Shaping a nanobody against a bacterial YceI-like protein

The target is a bacterial protein containing a lipid/polyisoprenoid-binding YceI-like domain. Its site consists mostly of strands, with a short stretch of loop, and mixes charged, polar and nonpolar side chains.

Target sequence: MAQVVVALFIAKNFRLRSTGSHNFDARGKMRFGEILAARQILAAAVFGFAALPGVNLLHAEEVFRQEDHCLAYRTEKTMFFFVNVEVVGKTCEIKSRVEKEGEQVQFEVSFPIRSLDSGNGFRDGDVAEILSVETHPDLRFVSTSLTLEQVRKVLKQGATELPGVLEFAGQPHPVRFPIELSRQSGAWVVTGKLVTSFTGLGLELPTVAGGVVADARDVLELLVHLRFDQVRGLEALQVVEEAQ

Starting nanobody: QVQLVESGGGSVQAGGSLRLSCAASGQGDGVSGIGWFRQAPGKEREGVAALRWGSGTTYYADSVKGRFTVSLDNAKNTVYLQMNSLKPEDTALYYCAAGGPRFRRALRPGEYYYWGQGTQVTVSA

Backbone model:
Amino acid sequence: MAQVVVALFIAKNFRLRSTGSHNFDARGKMRFGEILAARQILAAAVFGFAALPGVNLLHAEEVFRQEDHCLAYRTEKTMFFFVNVEVVGKTCEIKSRVEKEGEQVQFEVSFPIRSLDSGNGFRDGDVAEILSVETHPDLRFVSTSLTLEQVRKVLKQGATELPGVLEFAGQPHPVRFPIELSRQSGAWVVTGKLVTSFTGLGLELPTVAGGVVADARDVLELLVHLRFDQVRGLEALQVVEEAQ
Amino acid sequence: QVQLVESGGGSVQAGGSLRLSCAASGQGDGVSGIGWFRQAPGKEREGVAALRWGSGTTYYADSVKGRFTVSLDNAKNTVYLQMNSLKPEDTALYYCAAGGPRFRRALRPGEYYYWGQGTQVTVSA
């Protein structure tokens, strides 16, 4: 009990301290992506917890399986006085595509807000209401325009902060979405994590069960795990090369 | 928050010309394009012309190609719609809109976040 509380507390604090950059994944050290800046502190904290008996280290990869073409949100609530509980809402009912105009391409990902599933139907209803589902039923991300050469550069580098706009509730939210690219079983996979906040996205803090939100955490992670073979129009660009 | 104010509407005989103006002000975070839309009584709002900010790319509905031209004056934060060879079918309330239109969707109203109040164009036979 106390060891679990300490582990969660330290992990939360390291996520908050890396708010400027994001990729919390200390297992990102273990997943060995290219997002390395400022994560040394998080890696040390995660490593220390892995050495403690009886401490289970929660990892971002537990949200997605390798074959997933999905996205999720992750946040924390303070419940029952001092216990921080992770909340994850996930959907695999996503549309993903690339569109081309002249020499420029644009990446799109969207999903019906009502498809988010956290395992709690009341929570999913509250999340949908916060996102104004009755007037704007879809959430989407639309990248800035990229040239084919910029796309090829990202594929060679294996990681980037992809600039674009999150659109929900009829409003634009400019973001730079950190992504990593890898090959898994002969297919390209995109993973990413954007650490943000409810207030930074113009959202109300969610209420906790049983009353007024007193200790709600203003921390929100947006997570993606996308398979290239499920992105409509991507192979037609002929930019997916052997990154041997 | 973007505010948009249309002007330049009015009445003209078929074959005539009008130039609409859309003055933009405020913060345009997430805005990448300006579009002109129109709505005749009893009809759905439809896209007429649009301009993508950075690239300068323009888009036109088939019904107005060759007759209408959208342009931008950066110094005045103003977008124009030059309407030539006007037809009675062009009679409508014309709206300026600002948004982030996706590729291939520049003329769809759902791609736009901010809207002006509209200016009336009436083309008599």

Numbering runs sequentially along each chain, without an antibody scheme. All structures and binding outcomes here are computed, not measured. Each step alters the incumbent, the best design so far, and is compared with it.

What does Trp53Thr do in the binder's CDR2 loop? Computed binding goes up, and the variant becomes the incumbent. Neither residue holds a steady contact with the target. The binder's Tyr114 gains a hydrogen bond to target Gln171, so the benefit may be indirect.

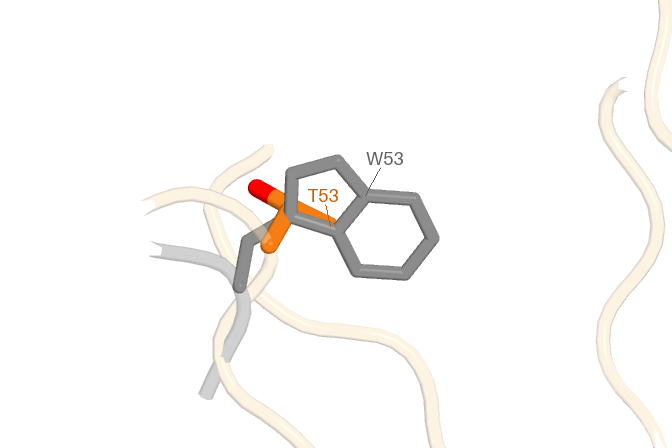
Trp53Thr, with no target residue close enough to draw; close-ups show old side chains gray, new ones orange and target residues blue. Throughout, dashed lines are the polar contacts of just the one model drawn; the text counts only contacts that most of the models share.

How does Phe103Leu fare in CDR3? It ranks far lower and is dropped. Phe103 lies against target residues 99–101, 104–106 and Ser145, and its backbone hydrogen-bonds to Gln106. The leucine variant has no reliable modelled pose, suggesting that this incumbent depends on the broad ring.

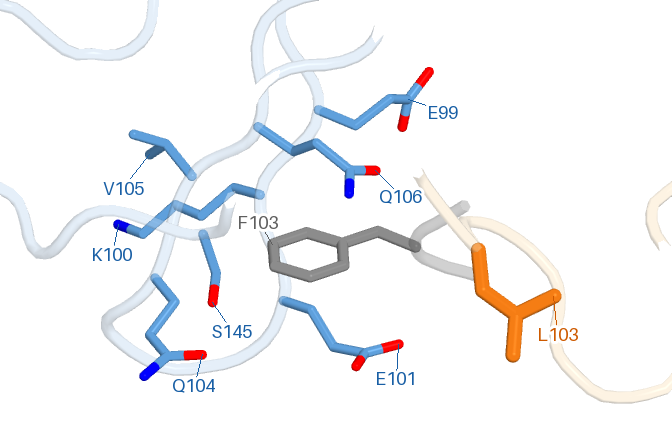
Phe103Leu, laid onto the earlier pose, beside target Glu99, Glu101 and Gln106.

What follows from Tyr59Ser in CDR2 with Tyr113Met and Tyr114Glu in CDR3? Predicted binding falls sharply, so the incumbent stays. The tyrosines hydrogen-bond to target Glu101, Glu167 and Gln171 respectively. With all of them replaced, the binder cannot be placed confidently, and no one substitution can be blamed.

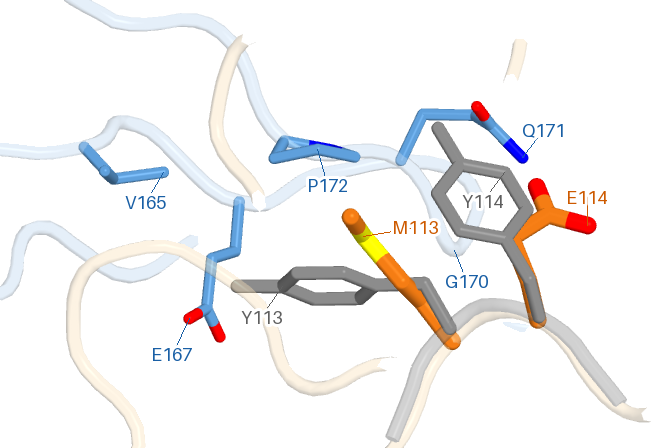
Tyr113Met and Tyr114Glu, laid onto the earlier pose, near target Glu167, Gln171 and Pro172.

And Asp29Asn in CDR1, together with Phe103Tyr and Tyr113Gln? The set is far inferior by the score and is discarded. Asp29 rests on target Pro174, and Tyr113 on Glu167 and Pro172. Losing the ring at 113 or adding a hydroxyl at 103 could hurt, but the variant's pose is too uncertain to tell.

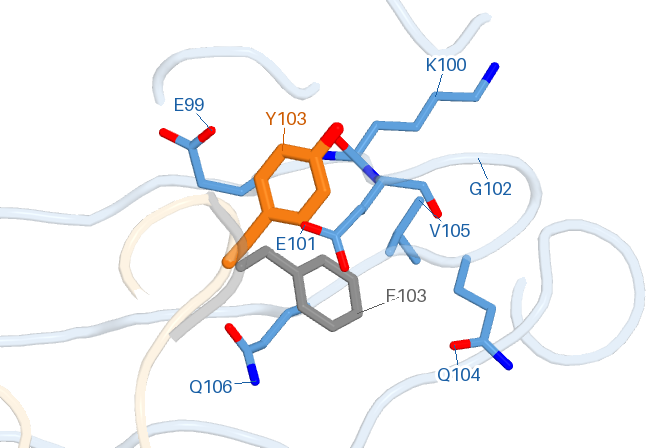
Phe103Tyr, laid onto the earlier pose, near target Glu101, Gly102 and Gln104.

What about Arg52Leu in CDR2? It is predicted to bind worse and is not kept. Arg52 forms a salt bridge with target Glu101, whereas uncharged leucine touches Ser145. The pose shifts, gaining contacts elsewhere but breaking the bridge from binder Arg104 to target Glu99. The positive charge may help orient the binder.

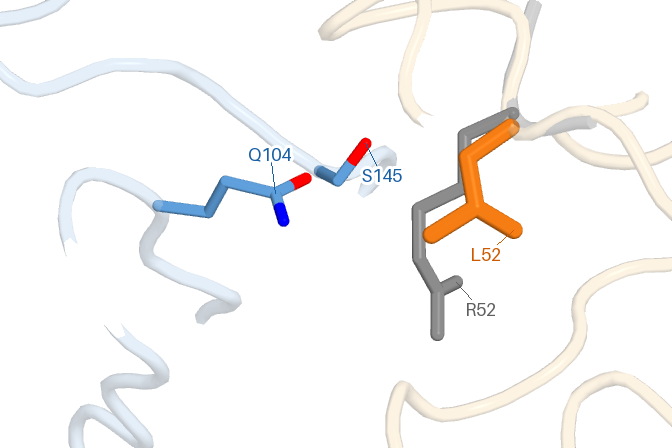
Arg52Leu, with the old binder laid onto the new pose, near target Gln104 and Ser145.

How does Phe103Met compare? Computed binding goes down, and phenylalanine stays. Methionine reaches the same target residues and keeps the backbone bond to Gln106, so the contacts do not explain the loss. A flexible chain may fit less snugly than a ring.

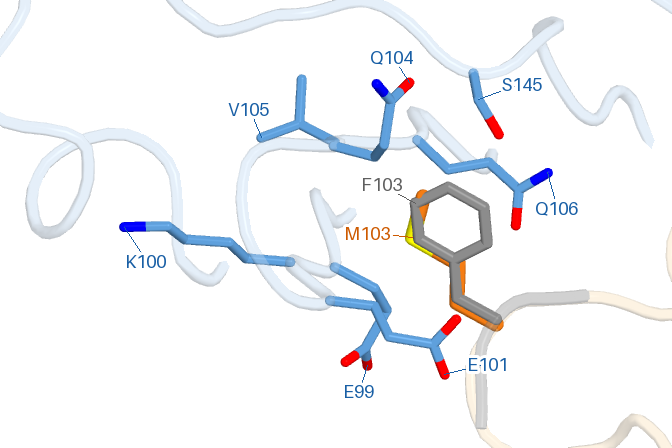
Phe103Met against target Glu99, Glu101, Gln104 and Gln106.

What happens with Arg52Lys, Gly100Leu and Phe103Tyr at once? They are expected to hurt greatly, and none is retained. Lysine preserves the charge that pairs with target Glu101, while leucine adds bulk in CDR3 where glycine only grazes Glu167. No dependable pose emerges to separate their effects from the tyrosine's.

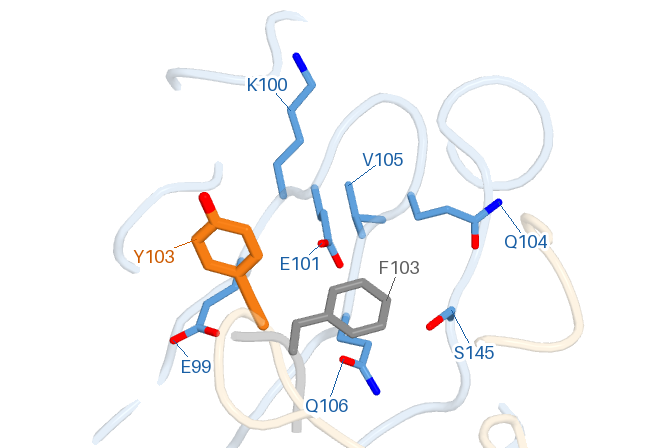
Phe103Tyr beside target Glu99, Gln104, Gln106 and Ser145.

What does Gly100Asn do alone? It ranks higher and gives a new incumbent. Asparagine hydrogen-bonds to the target backbone at Val142 and Ser143 and packs against Thr144 and Val165. Its amide can both donate and accept hydrogen bonds, which plausibly suits exposed backbone. The binder's Pro101 also gains a backbone bond to target Gln106, although binder Tyr114 loses its bond to Gln171.

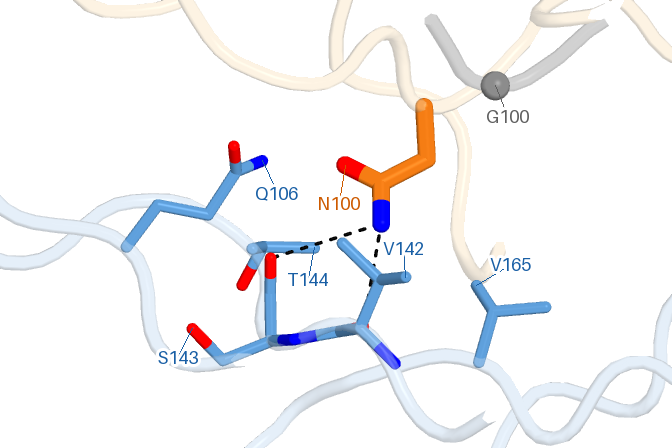
Gly100Asn beside target Val142, Ser143, Thr144 and Val165.

How do Gly28Thr, Asp29Leu and Ser32Asp fare in CDR1? Together they are superior by the score, and all are carried forward. Position 28 has no steady contact before or after. Leu29 extends aspartate's contact with target Pro174 to Val175 and Arg176, a partly nonpolar stretch that should suit it. Where serine merely brushes target Thr144, Asp32 packs against it and hydrogen-bonds to the side chain and backbone of Ser145. The credit cannot be divided.

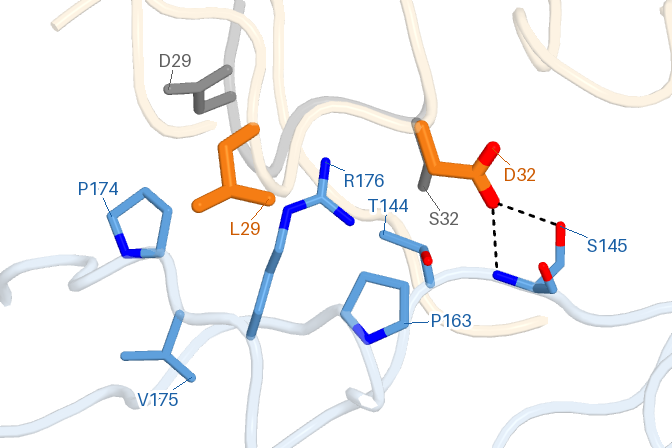
Asp29Leu and Ser32Asp near target Thr144, Ser145, Pro174, Val175 and Arg176.

What comes of Asn100His, Pro101Gly and Tyr114Phe? The variant is predicted to bind much worse and is set aside. Histidine keeps target Val165 but loses asparagine's backbone bonds. Glycine gives up proline's bond to target Gln106 and may loosen CDR3. Tyrosine's faint contact with target Pro172 and Pro174 disappears too.

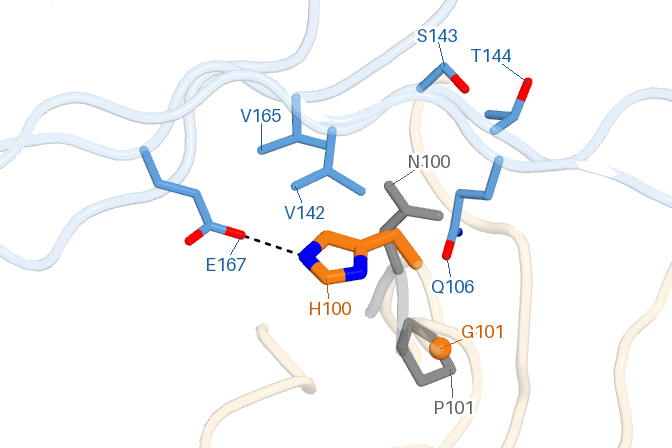
Asn100His and Pro101Gly near target Gln106, Val142, Ser143 and Val165.

What does Phe103Leu do in the present incumbent? Computed binding is about level, so Phe103 remains. Leucine keeps the backbone bond and the packing, except at target Ser145, though binder Arg52 loses its bridge to Glu101. The earlier collapse does not recur, perhaps because the contacts added at 29, 32 and 100 now share the load.

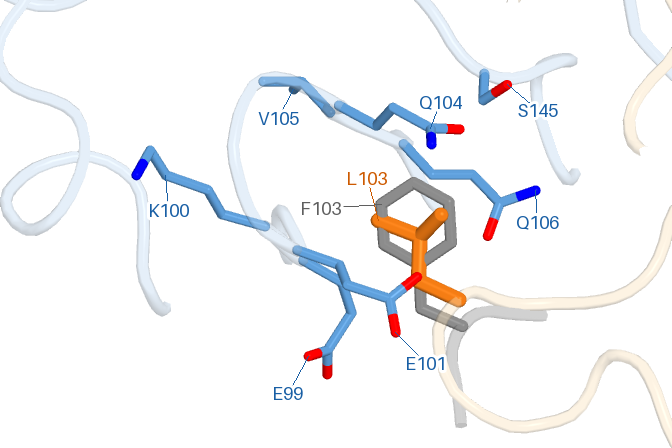
Phe103Leu against target Glu99, Glu101, Gln104 and Gln106.

And if Gly30Asp and Tyr59Ile accompany Phe103Leu? This ranks far lower, leaving the incumbent in place. Asp30 settles on target Pro174, while binder Leu29 loses its hold on residues 174–176. Isoleucine cannot reproduce tyrosine's hydrogen bond to target Glu101 and makes no steady contact. Since Phe103Leu alone is neutral here, the other substitutions are the likelier cause.

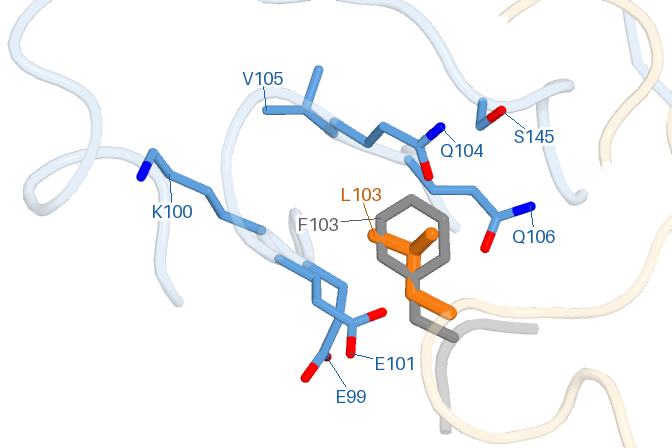
Phe103Leu near target Lys100, Glu101, Val105 and Gln106.

What about Gly30Tyr, Asp32Ser and Tyr59Asn? Computed binding drops steeply, and the set is rejected. Tyr30 packs against target Pro163, Pro174 and Val175, which glycine at most brushes, but binder Leu29 loses Val175. Ser32 gives up the bonds to target Ser145, and Asn59 loses Glu101. The new packing apparently cannot offset these losses.

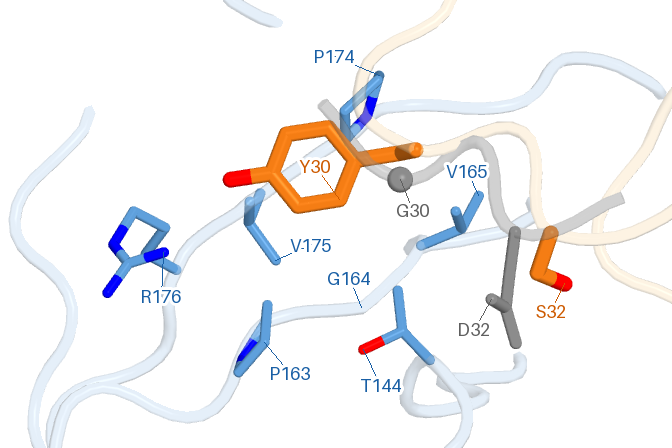
Gly30Tyr and Asp32Ser near target Thr144, Pro163, Pro174 and Val175.

How does Arg104Tyr fare in CDR3? Predicted binding is essentially unchanged, and arginine stays. Tyrosine gives up the salt bridge to target Glu99, keeps the hydrogen bond to the backbone of Lys100, and adds packing and a backbone bond with Glu101. The binder's Arg105 takes over the bridge, which may compensate.

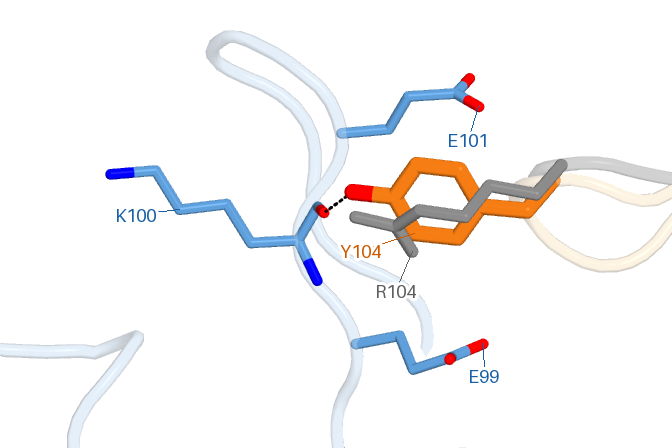
Arg104Tyr beside target Glu99, Lys100 and Glu101.

What does Asn100Pro do? It is expected to hurt and is not adopted. Proline still touches target Val165 but cannot donate a hydrogen bond, and the links to Val142, Ser143 and Thr144 vanish. Binder Arg104 also loses its bond to target Lys100. This supports the inference that the amide matters beyond filling space.

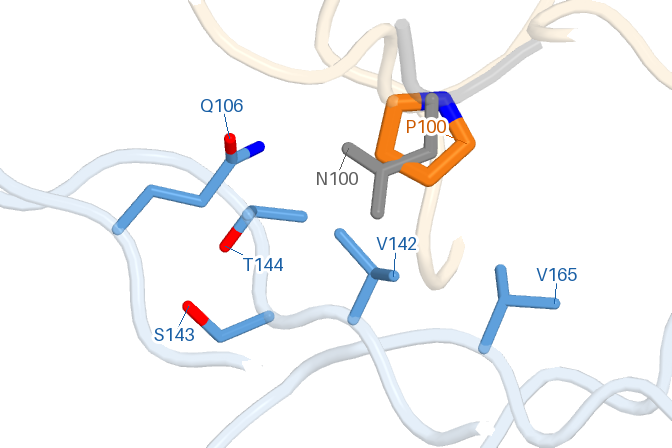
Asn100Pro near target Val142, Ser143, Thr144 and Val165.

The best design carries Gly28Thr, Asp29Leu, Ser32Asp, Trp53Thr and Gly100Asn. It ranks far above the start, with a confidently predicted interface.

Final nanobody: QVQLVESGGGSVQAGGSLRLSCAASGQTLGVDGIGWFRQAPGKEREGVAALRTGSGTTYYADSVKGRFTVSLDNAKNTVYLQMNSLKPEDTALYYCAAGNPRFRRALRPGEYYYWGQGTQVTVSA

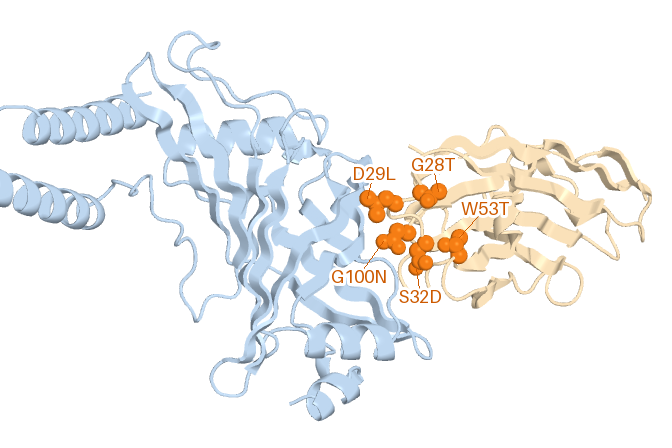
The final complex, with the target pale blue, the binder pale orange and side chains that differ from the start as orange spheres.

So what does this target want? The predictions favor an amide at binder position 100 to bond with the backbone of target Val142 and Ser143, and phenylalanine at 103 across the strands around Glu101 and Gln106. Leucine matches it only in the improved design. In CDR1 they favor, as a set, nonpolar Leu29 on target residues 174–176 and hydrogen-bond-accepting Asp32 at Ser145, alongside Thr28. Threonine is preferred to tryptophan at 53, without direct contact.

The target's glutamates appear to suit positive charges and hydrogen-bonding rings: binder Arg52 and Tyr59 at Glu101, Tyr113 at Glu167, and Arg104 at Glu99, though tyrosine does about as well at 104. The predictions argue against leucine at 52, proline at 100 and methionine at 103. Replacing Tyr59 or Tyr113, enlarging Gly30 or putting tyrosine at 103 also looks risky, but that evidence comes only from combined substitutions.